Scientist: The target is a DUF4288 domain-containing protein from Bacillota, and the binder is an 87-residue minibinder.

Target sequence: MNQNQRKSSWEWYAVKLLYESIISGNPNPETIDKNYTNTYKTFEESIMLVKAQSFEHAYSIAEKKAKDEEINYLNLYEELVEKKFVDALDCFILIDEKLQSGTELYSRFLHVPKDIPREKVISHYYPETVEEYVVDQNFVLRNRDLNTKSNSK

Starting binder sequence: GKKERVRELIEELKEDGEDSKAVVSRLSEIGDLLEELYEEEGDEDYEEVVILISIFFRLSRGSGKLKKRQKKLLNYIIQEAEEVINR

In silico complex, binder last:
């Protein structure tokens, strides 16, 4: 019996993960200082490199590692902080075996109607990079690294 | 000046960013200086960094060694602060 189509090879995969810091409880009034704010919540998007035999296997490895990194603790204000893994958002299989300058760690294809101009693709998929994109200060802080094009001369 | 002091504090954070109390102290001073610069120059980017610092404080244990994800946020704040004052 020949079963050669299931011979797996180990490849590098980049898995995009989302984490959330959930804060609950009431702050101790005696610890509150000028730096205290309760108007924001924090998500972290992280790309984890894993060695796996398939996309499904890569997701499984990355999700297990992300769950193992979940922690709970009390902050400076004695509020409960829970750092939770939310979901694995995407996965890319590396083409190159060697990590060096120029190695692609993530790639995404976007297929749009033929007549859509590039500016509309950018504003639709990457609204945070458009200079006119404005959100109130309580929603999303402008990330300068993501908006470097918007600050160019 | 204020920007030079912020640069000094940033370099101290880069060299020794492991102790929570020291990090909180240095970030508090950076935040104060950036808030003053915001009042003087009107650049909202200073205030954005001040907000990031406040968020860091709410995620901080206040003592002991910084954890990996806290270090990631610290590095992000350092990067943003450098861009704002070296512009």
């Amino acid at each position: 019996m020949n079963q050669n189509q299931r011979k797996s090879s180990w490849e590098w995969y980049a898995v995009k993960l989302l984490y959330e810091s959930i804060i609950s409880g009431n702050p101790n009034p005696e610890t509150i200082d000028k730096n205290y704010t309760n108007t924001y919540k924090t998500f972290e998007e992280s790309i984890m490199l894993v060695k796996a035999q398939s996309f499904e296997h890569a997701y499984s490895i990355a999700e297990k590692k992300a769950k193992d990194e979940e922690i709970n603790y009390l902050n400076l204000y004695e509020e409960l902080v829970e750092k939770k893994f939310v979901d694995a958002l995407d996965c890319f299989i590396l083409i190159d075996e060697k990590l060096q300058s120029g190695t692609e760690l993530y790639s995404r294809f976007l297929h749009v109607p033929k007549d859509i101009p590039r500016e509309k693709v950018i504003s639709h998929y990457y609204p945070e990079t458009v200079e006119e994109y404005v959100v109130d200060q309580n929603f999303v802080l402008r990330n300068r690294d993501l908006n470097t094009k918007s600050n160019s001369k | 000046g204020k920007k030079e002091r912020v640069r000094e504090l940033i370099e101290e954070l880069k060299e020794d960013g492991e102790d929570s109390k020291a990090v909180v102290s240095r970030l508090s001073e950076i935040g104060d200086l950036l808030e003053e610069l915001y009042e003087e120059e009107g650049d909202e980017d200073y205030e954005e960094v001040v907000i990031l610092i406040s968020i860091f404080f709410r995620l901080s244990r206040g003592s002991g060694k910084l954890k990996k994800r806290q270090k990631k946020l610290l590095n992000y704040i350092i990067q943003e602060a450098e861009e704002v004052i070296n512009r």

What is the site like?

Colleague: It spans target strands carrying I23, T42, E44, Y73, E79 and K83, along with loops around K34 to Y40 and L76. The binder meets it mainly through its third helix, the following loop and its fourth helix. All structures and changes in binding here are computed, with none measured.

Scientist: What happens in the first mutant, with S to V at position 60 and R to P at position 61?

Colleague: The pair is predicted to boost binding and becomes the running best. In the binder's loop, V60 keeps the backbone hydrogen bond to target L76, and P61 rests against target Y73 as arginine did. Binder G62 gains a backbone bond to target L74, though some contacts elsewhere are lost. Proline may steady the loop, but this mutant cannot separate the two substitutions.

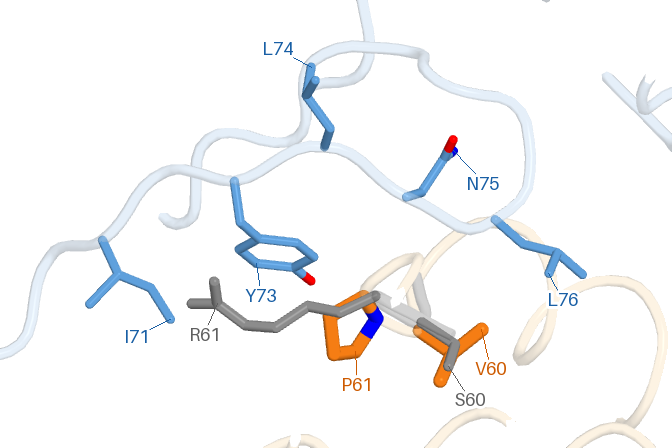
S to V at position 60 and R to P at position 61 near target Y73, L74 and L76, with old side chains gray, new ones orange and target residues blue. Each close-up shows one of several predicted models, with close polar atoms joined by dashes; some don't hold up in repeat predictions, and the text doesn't count them.

Scientist: On that background, what about F to M at position 57 and R to Y at position 58?

Colleague: Predicted affinity falls sharply, so neither is kept. In the third helix, F57 lay against target N35, L76 and Y77, while R58 formed a salt bridge with target E79. The mutant cannot be placed reliably on the target, leaving its contacts unknown.

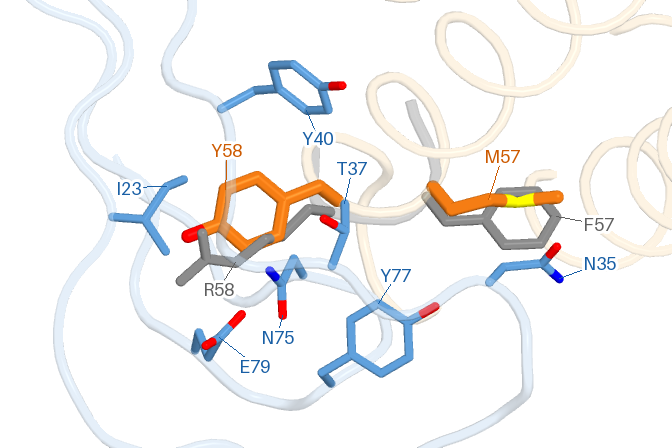
F to M at position 57 and R to Y at position 58, with target N35, Y77 and E79.

Scientist: And I to R at position 51 with R to L at position 58?

Colleague: This is expected to hurt, and the running best stands. Binder R51 hydrogen-bonds to target Y40 but loses isoleucine's contact with target L141. Binder L58 still touches target I23 and Y36, yet cannot pair with E79. The missing charge is a plausible cause, though either substitution could contribute.

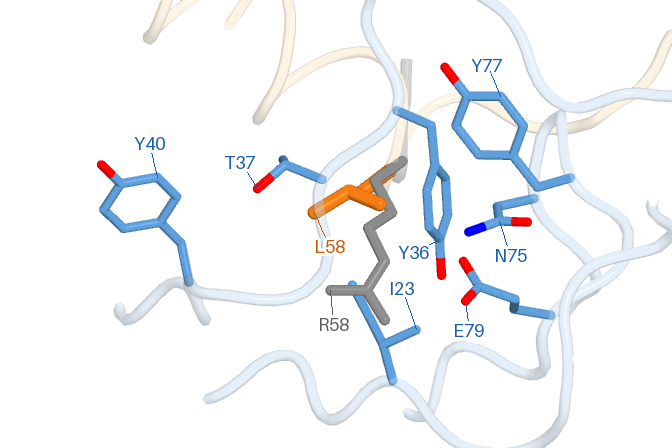
R to L at position 58 near target I23, Y36 and E79.

Scientist: What about V to S at position 60 and R to E at position 69?

Colleague: Predicted affinity is about level, and neither is adopted. In the fourth helix, R69 hydrogen-bonded to target Y19 and paired with target E44 and E69. Glutamate instead pairs with target K83 while sitting near the like-charged target E69, so gains may offset losses. Binder S60 retains the backbone bond to target L76.

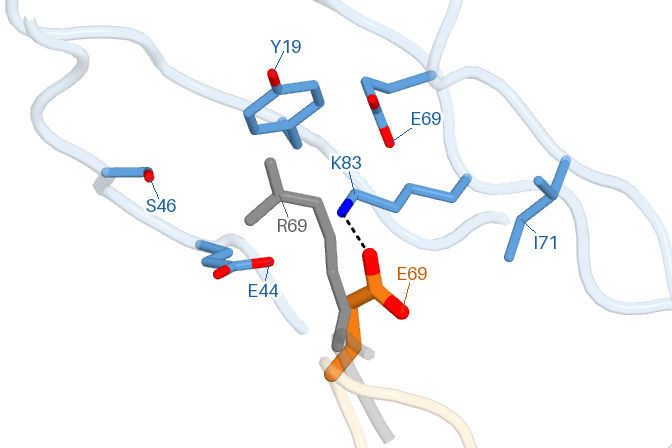
R to E at position 69 near target Y19, E44, E69 and K83.

Scientist: How does L to F at position 73 fare?

Colleague: Binding is predicted to stay much the same, so leucine remains. Neither side chain makes lasting contact with the target from this spot on the fourth helix.

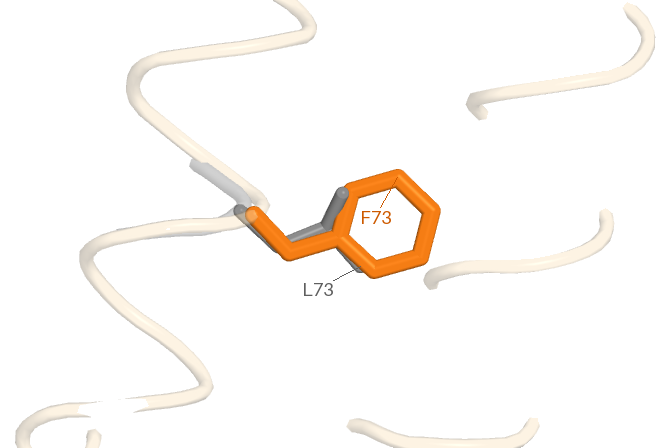
L to F at position 73, with no target residue close enough to draw.

Scientist: And V to I at position 24 with R to L at position 58?

Colleague: The mutant is predicted to weaken binding and is set aside. In the second helix, I24 touches target L76 just as valine did. Binder L58 again gives up the salt bridge to target E79, which adds to the suspicion that this charge matters.

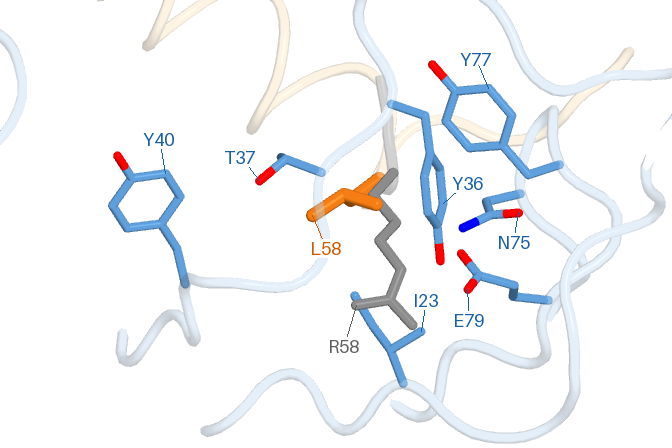
R to L at position 58 among target I23, Y36, Y77 and E79.

Scientist: What comes of I to K at position 51 and E to I at position 83?

Colleague: Little change in binding is expected, and neither is kept. Binder K51 only grazes target Y40, where isoleucine sat against Y40 and L141. In the fourth helix, I83 swaps a faint contact with target L146 for packing against D145. The effects might cancel, or both be small.

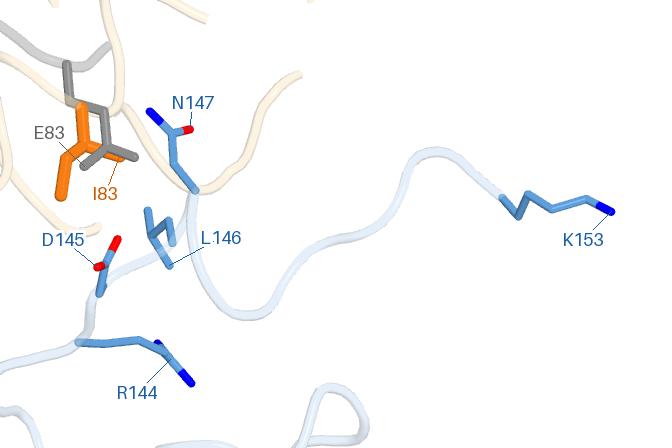
E to I at position 83 near target D145 and L146.

Scientist: What about L to S at position 59 and V to S at position 60?

Colleague: They are predicted to diminish binding, so both are dropped. At the end of the third helix, L59 nestled against target I23 and T42. Serine keeps the backbone bond to target Y73 but loses that packing, and the bond between binder G62 and target L74 also goes. The lost nonpolar bulk may be responsible.

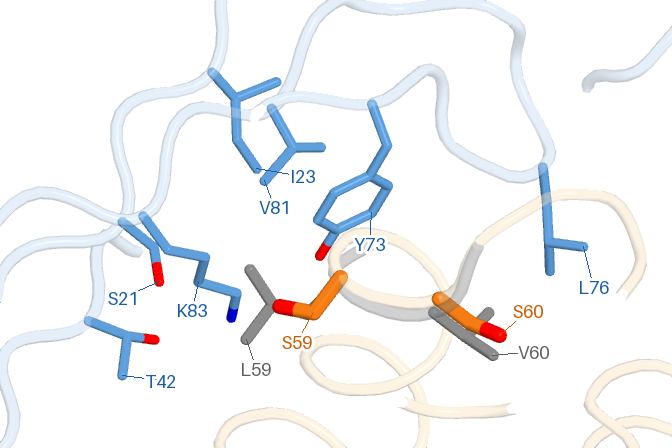
L to S at position 59 and V to S at position 60 near target I23, T42, Y73 and L76.

Scientist: And R to F at position 69?

Colleague: Predicted affinity rises, and F69 joins V60 and P61 in the running best. The ring lies against target K83, giving up arginine's hydrogen bond and salt bridges, while binder K72 now sits near that same positive lysine. The contacts alone do not explain the gain. Perhaps a ring on lysine's hydrocarbon stem avoids the cost of stripping water from a charged side chain.

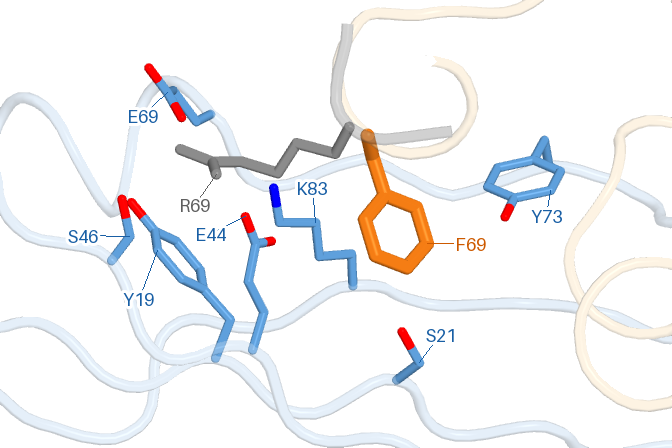
R to F at position 69 near target Y19, E44, E69 and K83.

Scientist: From there, what does P to R at position 61 do?

Colleague: Restoring arginine is expected to hurt, so proline stays. Both contact target Y73, and the mutant even adds contacts elsewhere. This substitution isolates a benefit from proline, possibly because its ring restricts the loop's backbone.

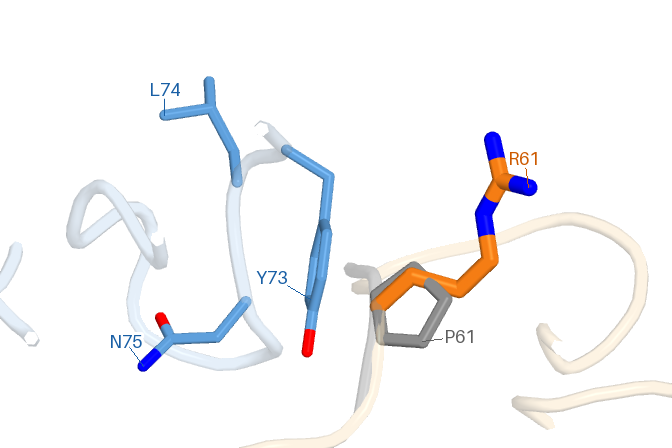
P to R at position 61 beside target Y73, L74 and N75.

Scientist: How about Q to E at position 70?

Colleague: Predicted affinity falls, and glutamine is retained. Either residue hydrogen-bonds from the fourth helix to target Y73, so the contacts offer no clear cause. A charged group may be harder to accommodate there than a neutral amide.

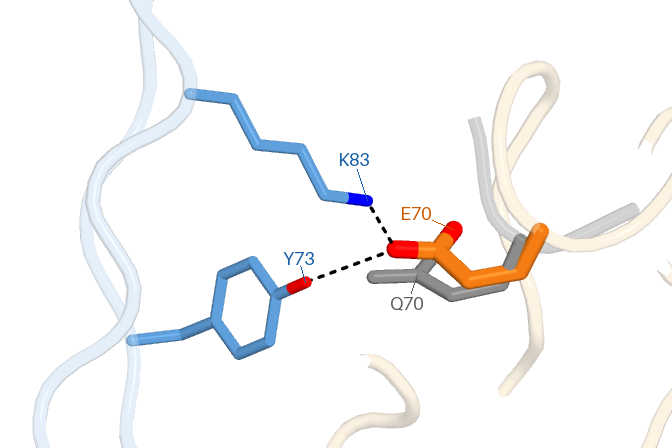
Q to E at position 70 near target Y73 and K83.

Scientist: And E to Q at position 80?

Colleague: Predicted binding hardly moves, leaving the running best as it is. Both side chains reach from the fourth helix to target L146, a contact that seems not to need the charge.

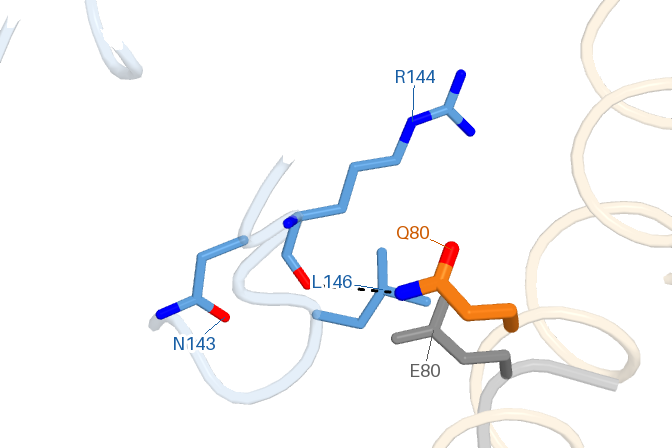
E to Q at position 80 near target N143, R144 and L146.

Scientist: What happens with G to L at position 62 and K to Y at position 72?

Colleague: The pair is expected to be neutral for binding and is not adopted. Binder L62 keeps the backbone bond to target L74 and adds contact with L76 and E78. Binder Y72 loses the salt bridge to target E44, but also removes a positive charge near target K83. These changes may balance.

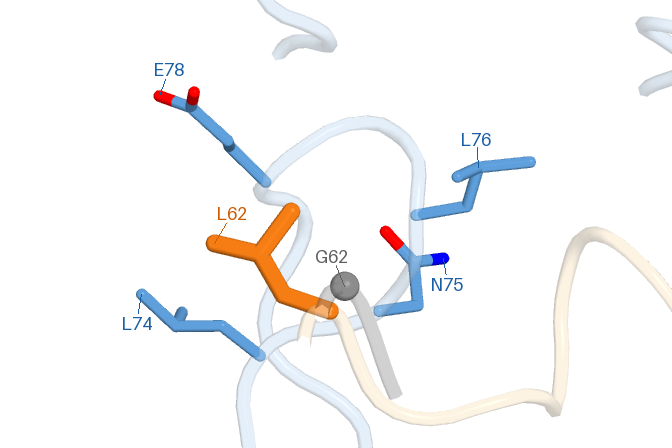
G to L at position 62 near target L74, L76 and E78.

Scientist: What about R to K at position 58 with V to A at position 60?

Colleague: Predicted affinity holds roughly steady, so the running best stands. Unlike leucine, binder K58 preserves the salt bridge to target E79, and it also hydrogen-bonds to N38, which fits a preference for a long, positive side chain. Binder A60 keeps the bond to target L76, which runs through the backbone.

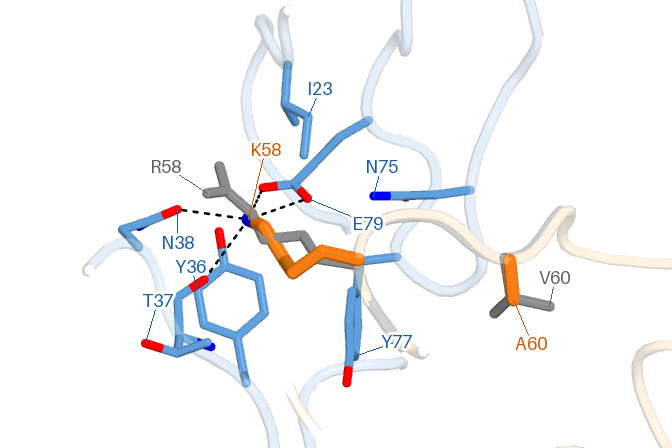
R to K at position 58 and V to A at position 60, with target I23, N38 and E79.

Scientist: And R to K at position 58 with G to E at position 62?

Colleague: No real shift in binding is predicted, and neither is carried forward. Lysine again pairs with target E79. Binder E62 keeps its backbone bond to target L74 and leans against that residue, perhaps offsetting its closeness to the negative target E78.

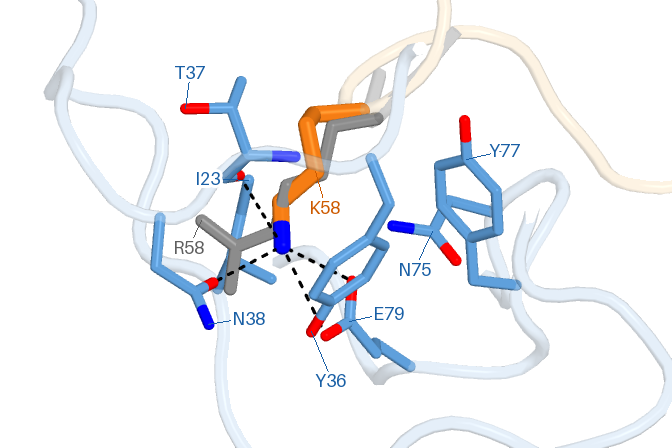
R to K at position 58 near target Y36, N38 and E79.

Scientist: What does L to S at position 59 do alone?

Colleague: It is predicted to weaken binding, so leucine stays. The backbone bond to target Y73 survives, but contact with target T42 disappears, and binder R58 loses its hydrogen bond to target N38. Leucine probably fills space that a small polar residue cannot, and may help position its neighbor.

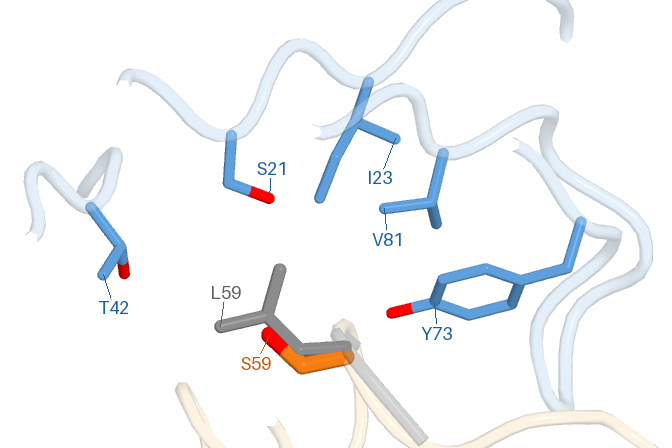
L to S at position 59 near target I23, T42 and Y73.

Scientist: And R to Q at position 58 together with L to S at position 59?

Colleague: Predicted affinity falls steeply, and both are rejected. Binder Q58 offers target E79 a hydrogen bond in place of the salt bridge and no longer bonds to N38, while binder S59 again loses target T42. The drop exceeds that for serine alone, suggesting that a neutral amide cannot replace the charge.

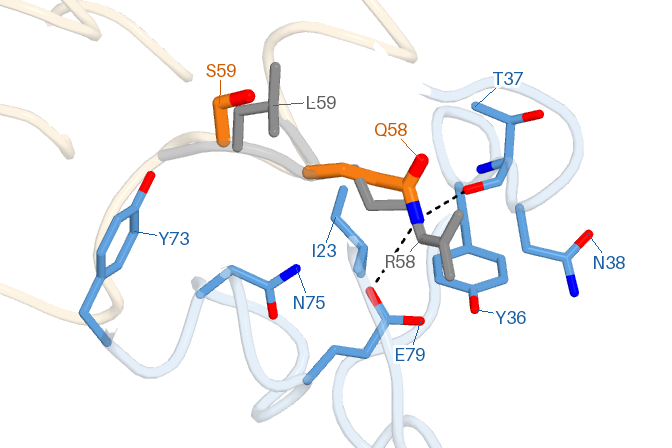
R to Q at position 58 and L to S at position 59 near target I23, N38, Y73 and E79.

Scientist: How does G to P at position 62 fare?

Colleague: Binding is expected to be similar, and glycine remains. Proline has no backbone NH and loses the hydrogen bond to target L74, but its ring meets target L76, which may compensate.

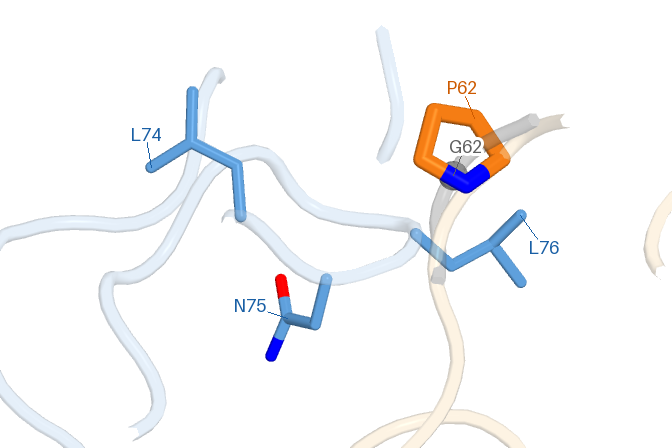
G to P at position 62 beside target L74, N75 and L76.

Scientist: What about N to D at position 86?

Colleague: Predicted affinity is essentially unchanged, so asparagine is kept. Neither residue holds a stable contact from the end of the fourth helix. Binder D45 and E48 gain salt bridges to target R142, without evident benefit.

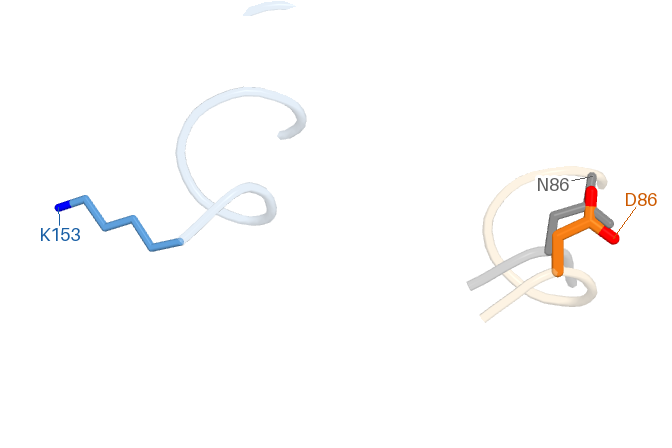
N to D at position 86, with target K153.

Scientist: Which design comes out best overall?

Colleague: The one with S to V at position 60, R to P at position 61 and R to F at position 69. Together they are predicted to strengthen binding greatly over the start, and the interface is modelled with confidence.

Final binder sequence: GKKERVRELIEELKEDGEDSKAVVSRLSEIGDLLEELYEEEGDEDYEEVVILISIFFRLVPGSGKLKKFQKKLLNYIIQEAEEVINR

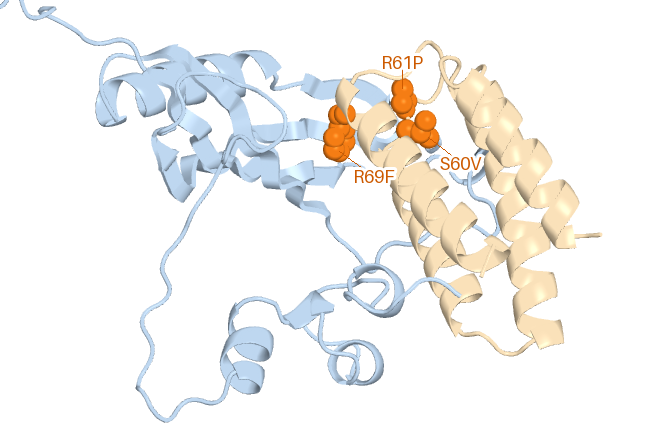
The whole final complex, with the target pale blue, the binder pale orange and side chains that differ from the start as orange spheres.

Scientist: So what does this target want from a binder?

Colleague: The predictions favor a long, positive side chain at binder position 58, arginine or lysine, to reach target E79, and nonpolar bulk such as leucine at 59, against target T42. In the binder's loop they favor proline at 61 beside target Y73, with a backbone bond from position 60 to target L76. In the fourth helix they favor phenylalanine at 69 against target K83, and neutral glutamine at 70. Binder I51, I55 and F57 supply further packing on the target's loops, though no single substitution tests their worth.

Binder positions 60, 62, 73, 80 and 86 appear tolerant of the substitutions tried. The changes to avoid, by these predictions, are removing the positive charge at 58, shrinking 59 to serine, returning 61 to arginine and placing glutamate at 70.